Nanobody design against a Bacillales antibiotic biosynthesis monooxygenase

The target is an antibiotic biosynthesis monooxygenase from Bacillales, possibly one domain of the full protein, and the binder is a 122-residue nanobody (VHH).

Target sequence: MIIIHAKMTIDSTKEAKFLEEMTSLLELSRAEEGNISYDLTKQTDRENEFIMLEIWKDVNAVTAHNTSAHFTAFAEKAKDYLTAPIQINLFEANKLK

Starting nanobody: QVQLAESGGGLVQAGGSLRLSCAASGRTGYWYTMGWFRQAPGKERDFVAGIFVIFGSTYYADSVKGRFTITRDNYKNTLYLQMDSLKPEDTAVYYCKGMLLDDDGYLLGLVWGQGTLVTVSS

In silico complex, binder last:
């Protein structure tokens, strides 16, 4: 089981447009066979910080996601919204409870 | 600046084989995921094959499974696509793509090559 935390810091003036475009990414990513969960969260005490919380079946599922049209389109457009590069942390884990 | 350069395209008869290469040049970061994409005339760019570099995990589009093989040579910093049993519908410009990260996991960018033309004649 693979867990990904993808941190995004966005331009506050573009948040509404960013969230609108995230709808498609969320829907298409959740539809991937190897996706267990794909959740966009907002930091409560750090302005303009979002974290995508992702759980994938295995590394093959992550490979498929990273090469998908919906991820590629998002990653190429993200420069228009981000004030810092996306920070990706990847964990191999077993769910205990 | 990091660049990707494809080579190995050309004209081949149906049933033939080609090996594409994607050489990475420049210094910085680590390749996270790399892949091959293709664009036929008048069509959108389609996924062909991908590799998760540090694990060697591969993923293929259904249309190429069993015919195409993606590999990477870490010493040469080169990505390959072995294309066997080629069909006219495989005719396209083939692009190499990579996701480049730094040591702290920051996505430095998506890097695309310029493309190499593959033409498969009937």
């Amino acid at each position: 089981m693979i867990i990904i935390h993808a941190k995004m810091t966005i331009d506050s003036t573009k948040e509404a447009k960013f969230l609108e475009e995230m709808t498609s990414l969320l829907e298409l990513s959740r539809a991937e066979e190897g996706n267990i969960s794909y959740d966009l969260t907002k930091q409560t005490d750090r302005e303009n910080e979002f974290i995508m919380l992702e759980i994938w079946k295995d590394v093959n599922a992550v490979t498929a996601h990273n090469t998908s049209a919906h991820f590629t389109a998002f990653a190429e457009k993200a420069k228009d919204y981000l004030t810092a590069p996306i920070q990706i942390n990847l964990f191999e884990a077993n769910k205990l409870k | 600046q990091v660049q990707l350069a494809e080579s190995g395209g050309g004209l081949v008869q149906a049933g033939g084989s080609l090996r594409l290469s994607c050489a990475a040049s420049g210094r910085t970061g680590y390749w996270y995921t790399m892949g091959w994409f293709r664009q036929a005339p008048g069509k959108e760019r389609d996924f062909v094959a991908g590799i998760f570099v540090i694990f060697g995990s591969t993923y293929y589009a259904d249309s190429v499974k069993g015919r195409f093989t993606i590999t990477r040579d870490n010493y040469k910093n080169t990505l390959y696509l072995q294309m066997d049993s080629l069909k006219p519908e495989d005719t396209a410009v083939y692009y190499c793509k990579g996701m480049l990260l730094d040591d702290d996991g920051y996505l430095l960018g998506l890097v695309w090559g310029q493309g190499t033309l593959v033409t498969v004649s009937s």

The site on the target combines a helical face, from V59 to E76, with the neighbouring loop residues P85 and I86 and the strand residues I4 and Q87 to L90. Numbering runs sequentially along each chain, without an antibody scheme. All structures and effects described here are computed predictions that no experiment has verified. Each mutant is compared with the parent sequence, meaning the best design up to that point.

Y106->P replaces a CDR3 tyrosine that rests against target P85 and Q87. The predicted consequence is that binding worsens greatly, and the parent sequence stays. The model cannot place this mutant on the target with confidence. Proline removes the aromatic ring and restricts the backbone, which may disturb the main-chain hydrogen bonds that binder G105 and L107 make on either side.

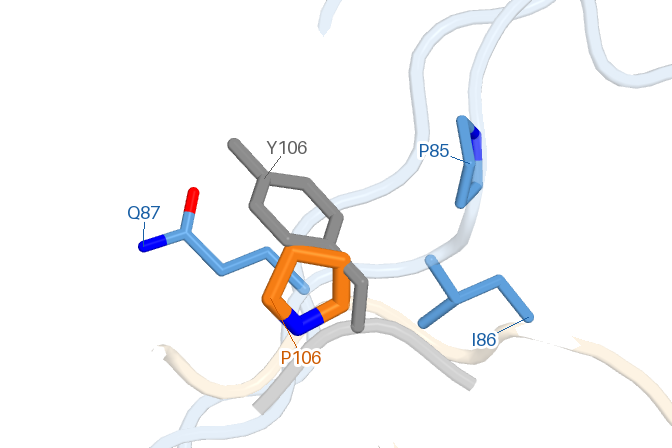
Y106->P beside target P85, I86 and Q87, with the old side chain gray, the new one orange and target residues blue. Dashes in these pictures mark polar contacts in a single prediction; some don't hold up in repeat predictions, and the text doesn't count them.

Y32->K changes a CDR1 tyrosine that lies against target L90. Assessed against the target, the mutant shows a large loss in predicted affinity and is dropped. No reliable bound arrangement emerges. A likely reason is that a charged, flexible lysine is a poor substitute for a ring beside a hydrophobic leucine.

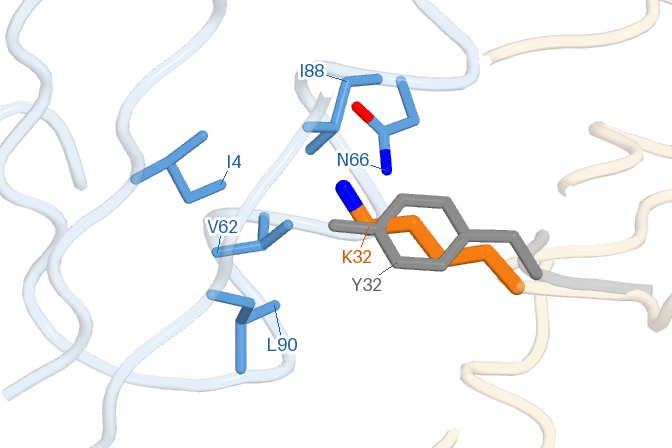
Y32->K with target I4, V62, N66, I88 and L90.

S57->L alters a CDR2 serine that touches target V59 and hydrogen-bonds to both the side chain and backbone of N60. As the model sees it, this is a major loss for binding, so serine stays. The position of the nanobody becomes uncertain, leaving no contacts to interpret. Leucine may be too bulky and nonpolar for this partly polar spot.

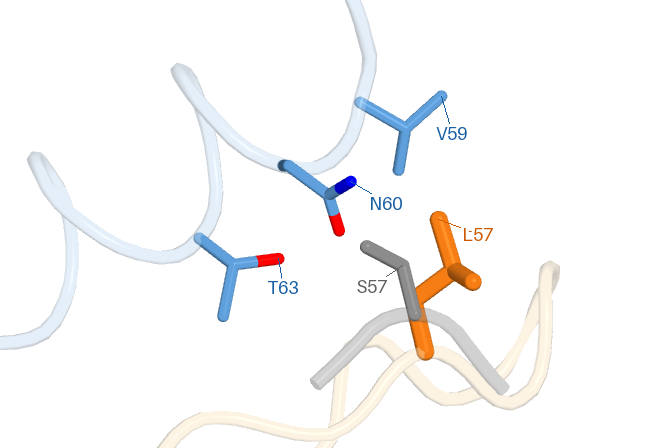
S57->L near target V59, N60 and T63.

Y106->W puts a larger ring in place of the binder tyrosine that covers target P85 and Q87. The mutant's predicted affinity falls sharply, and it is discarded. Here too the model finds no trustworthy complex. Aromatic character alone is evidently insufficient, perhaps because the indole does not fit where the tyrosine lies.

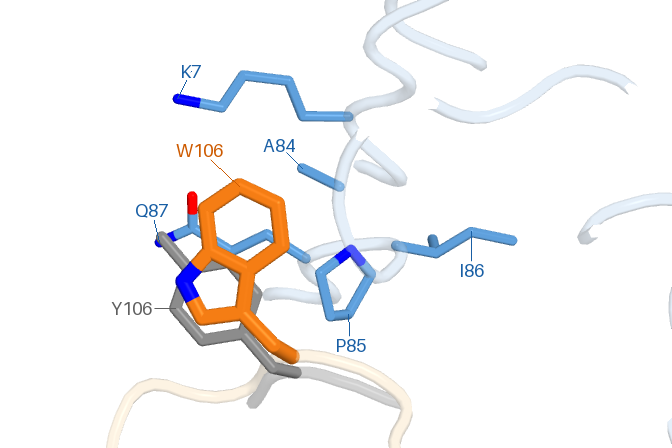
Y106->W with target K7, A84, P85, I86 and Q87.

M99->L exchanges a CDR3 methionine that sits against target N66 and F71. In the prediction, binding worsens greatly, and methionine is kept. Leucine touches the same target residues, so the contacts do not explain the drop. Possibly the unbranched, flexible methionine follows this surface more closely than a branched side chain can.

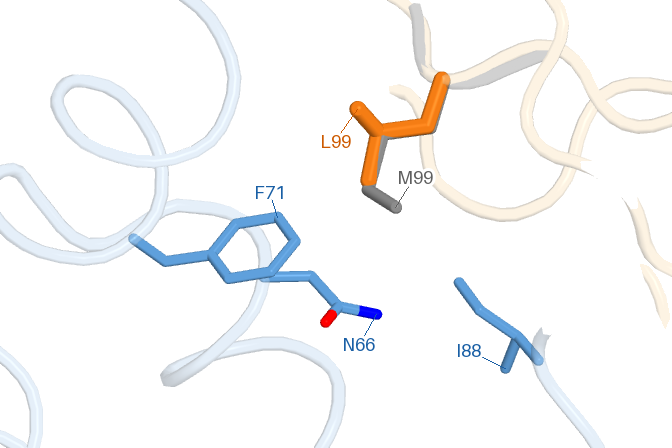
M99->L beside target N66, F71 and I88.

Y106->F removes only the hydroxyl from the binder ring lying on target P85 and Q87. The computed result is a loss in affinity, and the parent sequence is unchanged. Phenylalanine keeps both partners, but elsewhere binder T33 loses its hydrogen bond to target N66. The hydroxyl may help position the loop, although it has no modelled hydrogen bond to the target.

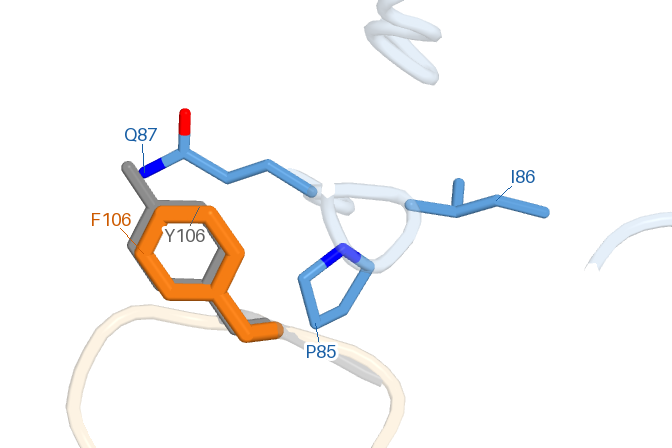
Y106->F against target P85, I86 and Q87.

G105->N adds a side chain to a CDR3 glycine whose backbone hydrogen-bonds with that of target I88. By the model's account, this is a gain for binding, and the mutant becomes the parent sequence. Asparagine preserves the backbone pairing and adds a hydrogen bond to target N89, the next residue along the strand. That amide contact plausibly outweighs what is lost elsewhere: the contact of binder Y32 with target L90, and the bond from binder T33 to target N66.

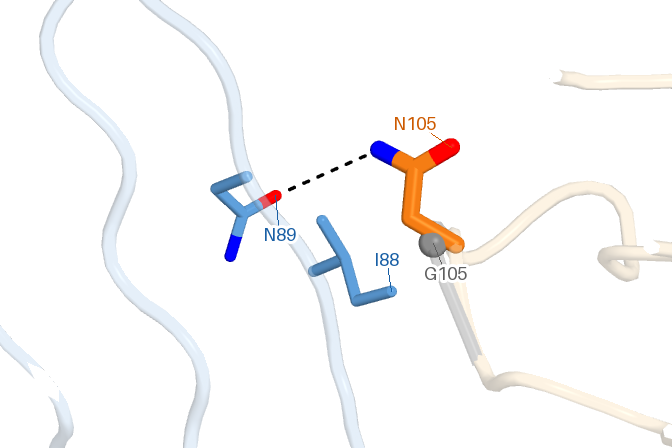
G105->N alongside target I88 and N89.

G50->S changes a CDR2 glycine that only grazes target T63 and T67. Predicted affinity is about maintained, and the mutation is not carried forward. Serine meets T67 and hydrogen-bonds to it. There seems to be room for a small side chain, but the new bond may only repay the cost of taking these polar groups out of water.

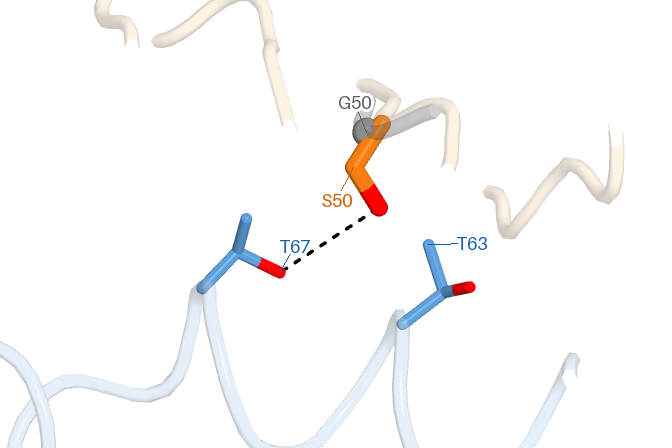
G50->S near target T63 and T67.

L110->Y replaces a CDR3 leucine nestled against target T72, A75 and E76. Modelled binding worsens, so leucine remains. Tyrosine keeps contact with A75 alone. Binder Y32 gains contact with target I88, but binder F37 leaves target T67, and binder S57 and K97 lose their bonds to the backbones of target N60 and N66, respectively. Such scattered changes suggest that the long, flat ring fits the helix poorly and shifts the whole nanobody.

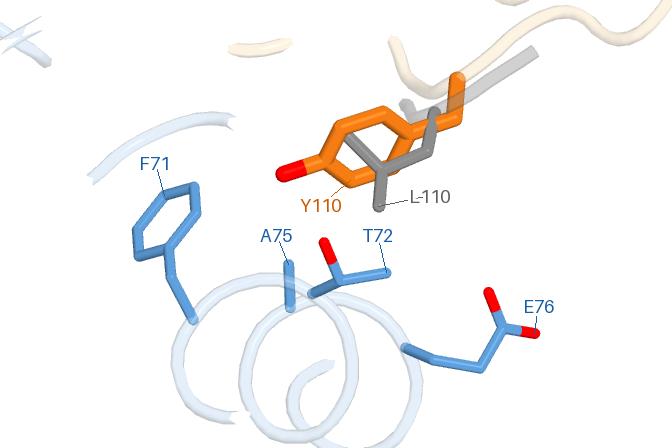
L110->Y with target F71, T72, A75 and E76.

Y106->R substitutes a long, positively charged side chain for the binder tyrosine on target P85 and Q87. The mutant shows a predicted loss in affinity and is set aside. Arginine still touches Q87 but no longer covers P85, and neighbouring binder N105 loses its bond to target N89. Together with the proline, tryptophan and phenylalanine mutants, this suggests that the position depends on tyrosine's particular mix of size, flatness and polarity.

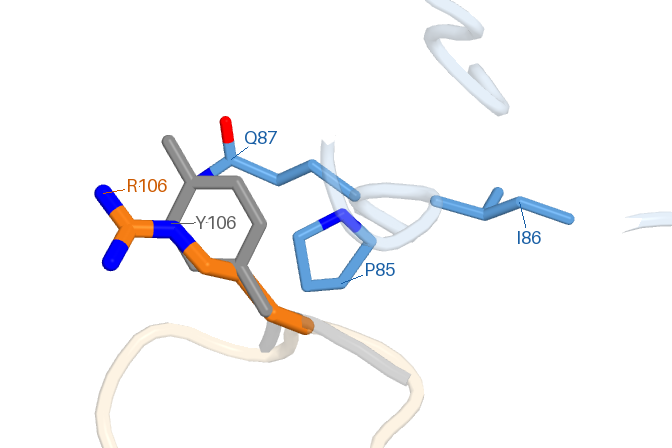
Y106->R beside target P85, I86 and Q87.

S57->N swaps the binder serine that touches target V59 and bonds to N60 for a somewhat larger polar residue. In the model this makes little difference to binding, and serine is retained. Asparagine keeps the V59 contact and the bond to the N60 side chain, while giving up the one to its backbone. As it is close to leucine in size, polarity probably explains why the two fare so differently.

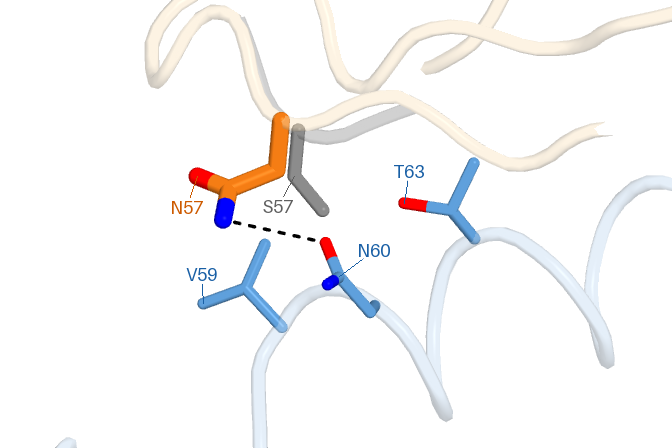
S57->N near target V59, N60 and T63.

Y59->H changes a CDR2 tyrosine of the binder that leans on target T63 and A64. The mutant's predicted affinity increases, and it becomes the parent sequence, with G105->N retained. Histidine touches the same residues, and nearby binder S57 now also rests against target N60. The smaller ring may let CDR2 settle closer to the helix, though the contacts change too little to be sure.

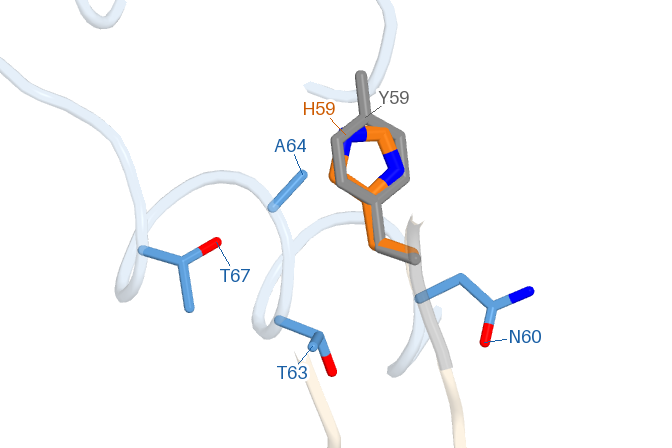
Y59->H with target N60, T63, A64 and T67.

D104->W replaces a CDR3 aspartate that hydrogen-bonds to target Q87 through its own backbone. Binding is predicted to worsen greatly, and the mutant is dropped. The backbone bond survives, but over in CDR2, binder S57 loses its hydrogen bonds to target N60. Local contacts offer no explanation. A large hydrophobic group at a position that probably faces solvent could change how the loop, and with it the nanobody, sits.

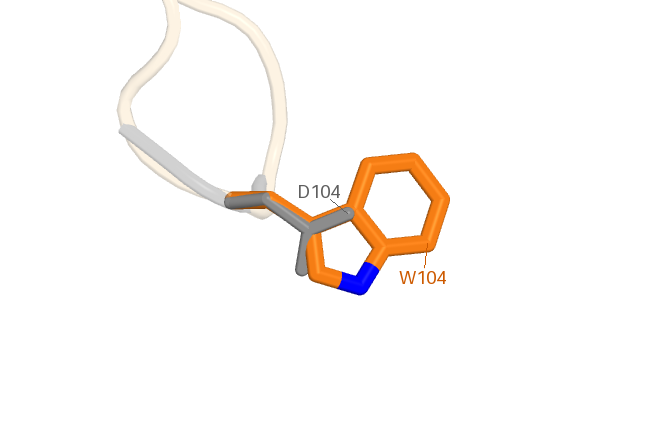
D104->W, with no target residue close enough to be drawn.

D104->N removes the charge from the same binder residue, whose link to target Q87 runs through the main chain. The calculation gives essentially no change in affinity, and aspartate stays. The backbone bond is intact. Read with the tryptophan mutant, this implies that the negative charge is dispensable so long as the side chain remains small and polar.

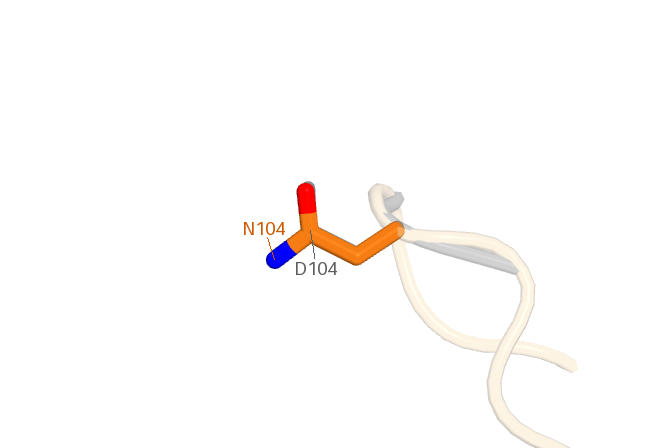
D104->N, again with no target residue near enough to show.

F52->M changes a CDR2 phenylalanine that, in the current parent sequence, contacts target V62 and L90. The model counts this as a gain for binding, and the mutation joins G105->N and Y59->H in the parent sequence. Methionine keeps V62 and trades L90 for T63. Binder Y32 returns to target L90, binder T33 regains its bond to target N66, and binder S57 exchanges its bonds to target N60 for one to the backbone of V59. A slimmer, flexible hydrophobic chain probably fits along the helix while leaving CDR1 room to approach.

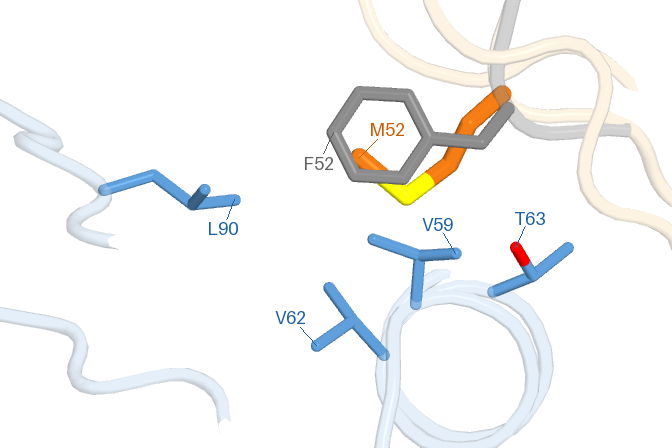
F52->M among target V59, V62, T63 and L90.

L110->S shortens the binder leucine that now lies against target A75 and E76. Predicted affinity decreases steeply, and leucine is kept. Serine makes no lasting contact with the target. Binder T33 also loses its bond to target N66, and binder S57 loses its bond to the target V59 backbone and its contact with N60. With tyrosine also unfavourable, this position appears to need a medium-sized aliphatic side chain to steady the nanobody on the helix.

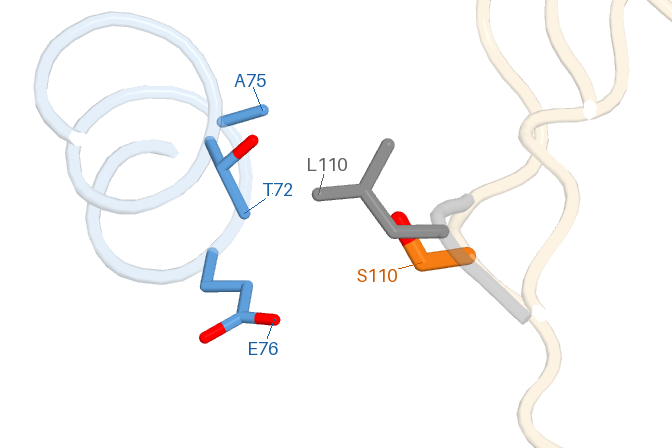
L110->S near target T72, A75 and E76.

S57->D puts a negative charge on the binder position where serine now touches target V59 and N60 and hydrogen-bonds to T63 and the V59 backbone. Binding roughly holds in the prediction, and the parent sequence stays as it is. Aspartate still touches V59 and N60 but lacks the hydrogen bonds, while binder M52 shifts from target T63 to V59. Across the leucine, asparagine and aspartate mutants, a compact polar side chain seems to matter more than any particular bond.

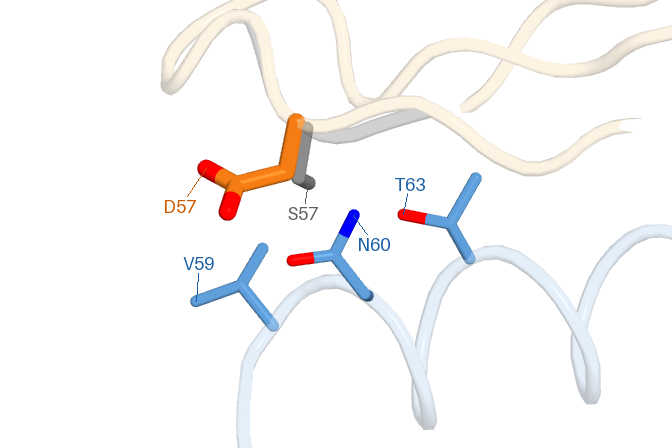
S57->D beside target V59, N60 and T63.

T33->G removes the side chain of a CDR1 threonine that presses against target N66 and hydrogen-bonds to it. The mutant shows a large computed loss in affinity and is not kept. Glycine has no stable contact with the target. Binder Y32 also leaves target I88, and the backbones of binder S57 and T58 lose their bonds to target T63 and N60, respectively. Since G105->N was favoured despite losing the T33 hydrogen bond, the cost here probably owes much to lost packing and a looser CDR1.

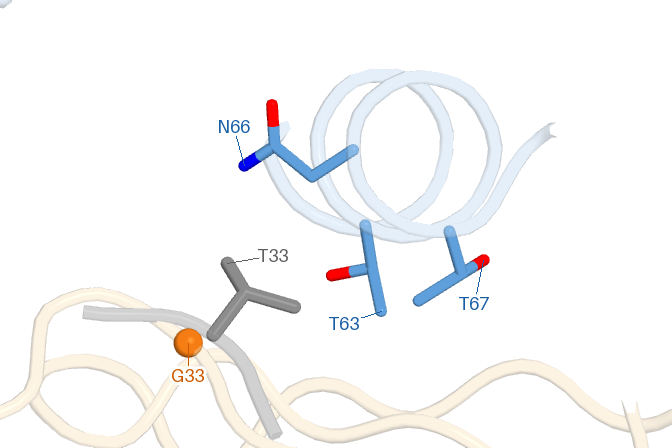
T33->G with target T63, N66 and T67.

The best design overall is F52->M + Y59->H + G105->N. It is predicted to bind far better than the starting nanobody, and its interface is modelled with confidence.

Final sequence: QVQLAESGGGLVQAGGSLRLSCAASGRTGYWYTMGWFRQAPGKERDFVAGIMVIFGSTHYADSVKGRFTITRDNYKNTLYLQMDSLKPEDTAVYYCKGMLLDDDNYLLGLVWGQGTLVTVSS

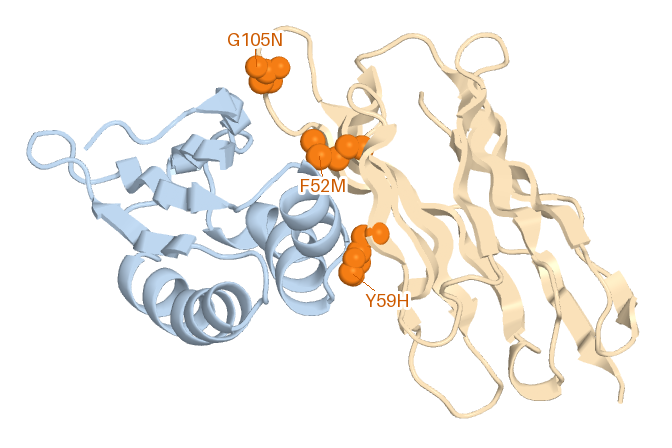
The whole final complex, with the target pale blue, the binder pale orange and the side chains that differ from the start as orange spheres.

Along the target's loop and strand, the predictions favour a CDR3 that hydrogen-bonds through its main chain, with binder residues 104, 105 and 107 meeting target Q87, I88 and I86. Asparagine at binder position 105 extends this to target N89. Position 106 does best as tyrosine, covering target P85 and Q87, and position 104 as a small polar residue, charged or neutral.

On and beside the helical face, the predictions favour closely fitted side chains: binder M52 on target V62 and T63, H59 on T63 and A64, T33 on N66, M99 on N66 and F71, L110 on A75 and E76, and Y32 on N66, I88 and L90. Binder position 57 accepts serine, asparagine or aspartate beside target V59 and N60. Binder F47, F55, T58, K97 and W112 also contact the target, but their preferences are untested.

The changes to avoid, as modelled, are tryptophan at binder position 104, any of the tested replacements at 106, lysine at 32, leucine at 57 or 99, glycine at 33, and tyrosine or serine at 110. Extra bulk is no general route to better predicted binding here, and an added hydrogen bond, as at position 50, does not by itself ensure a gain.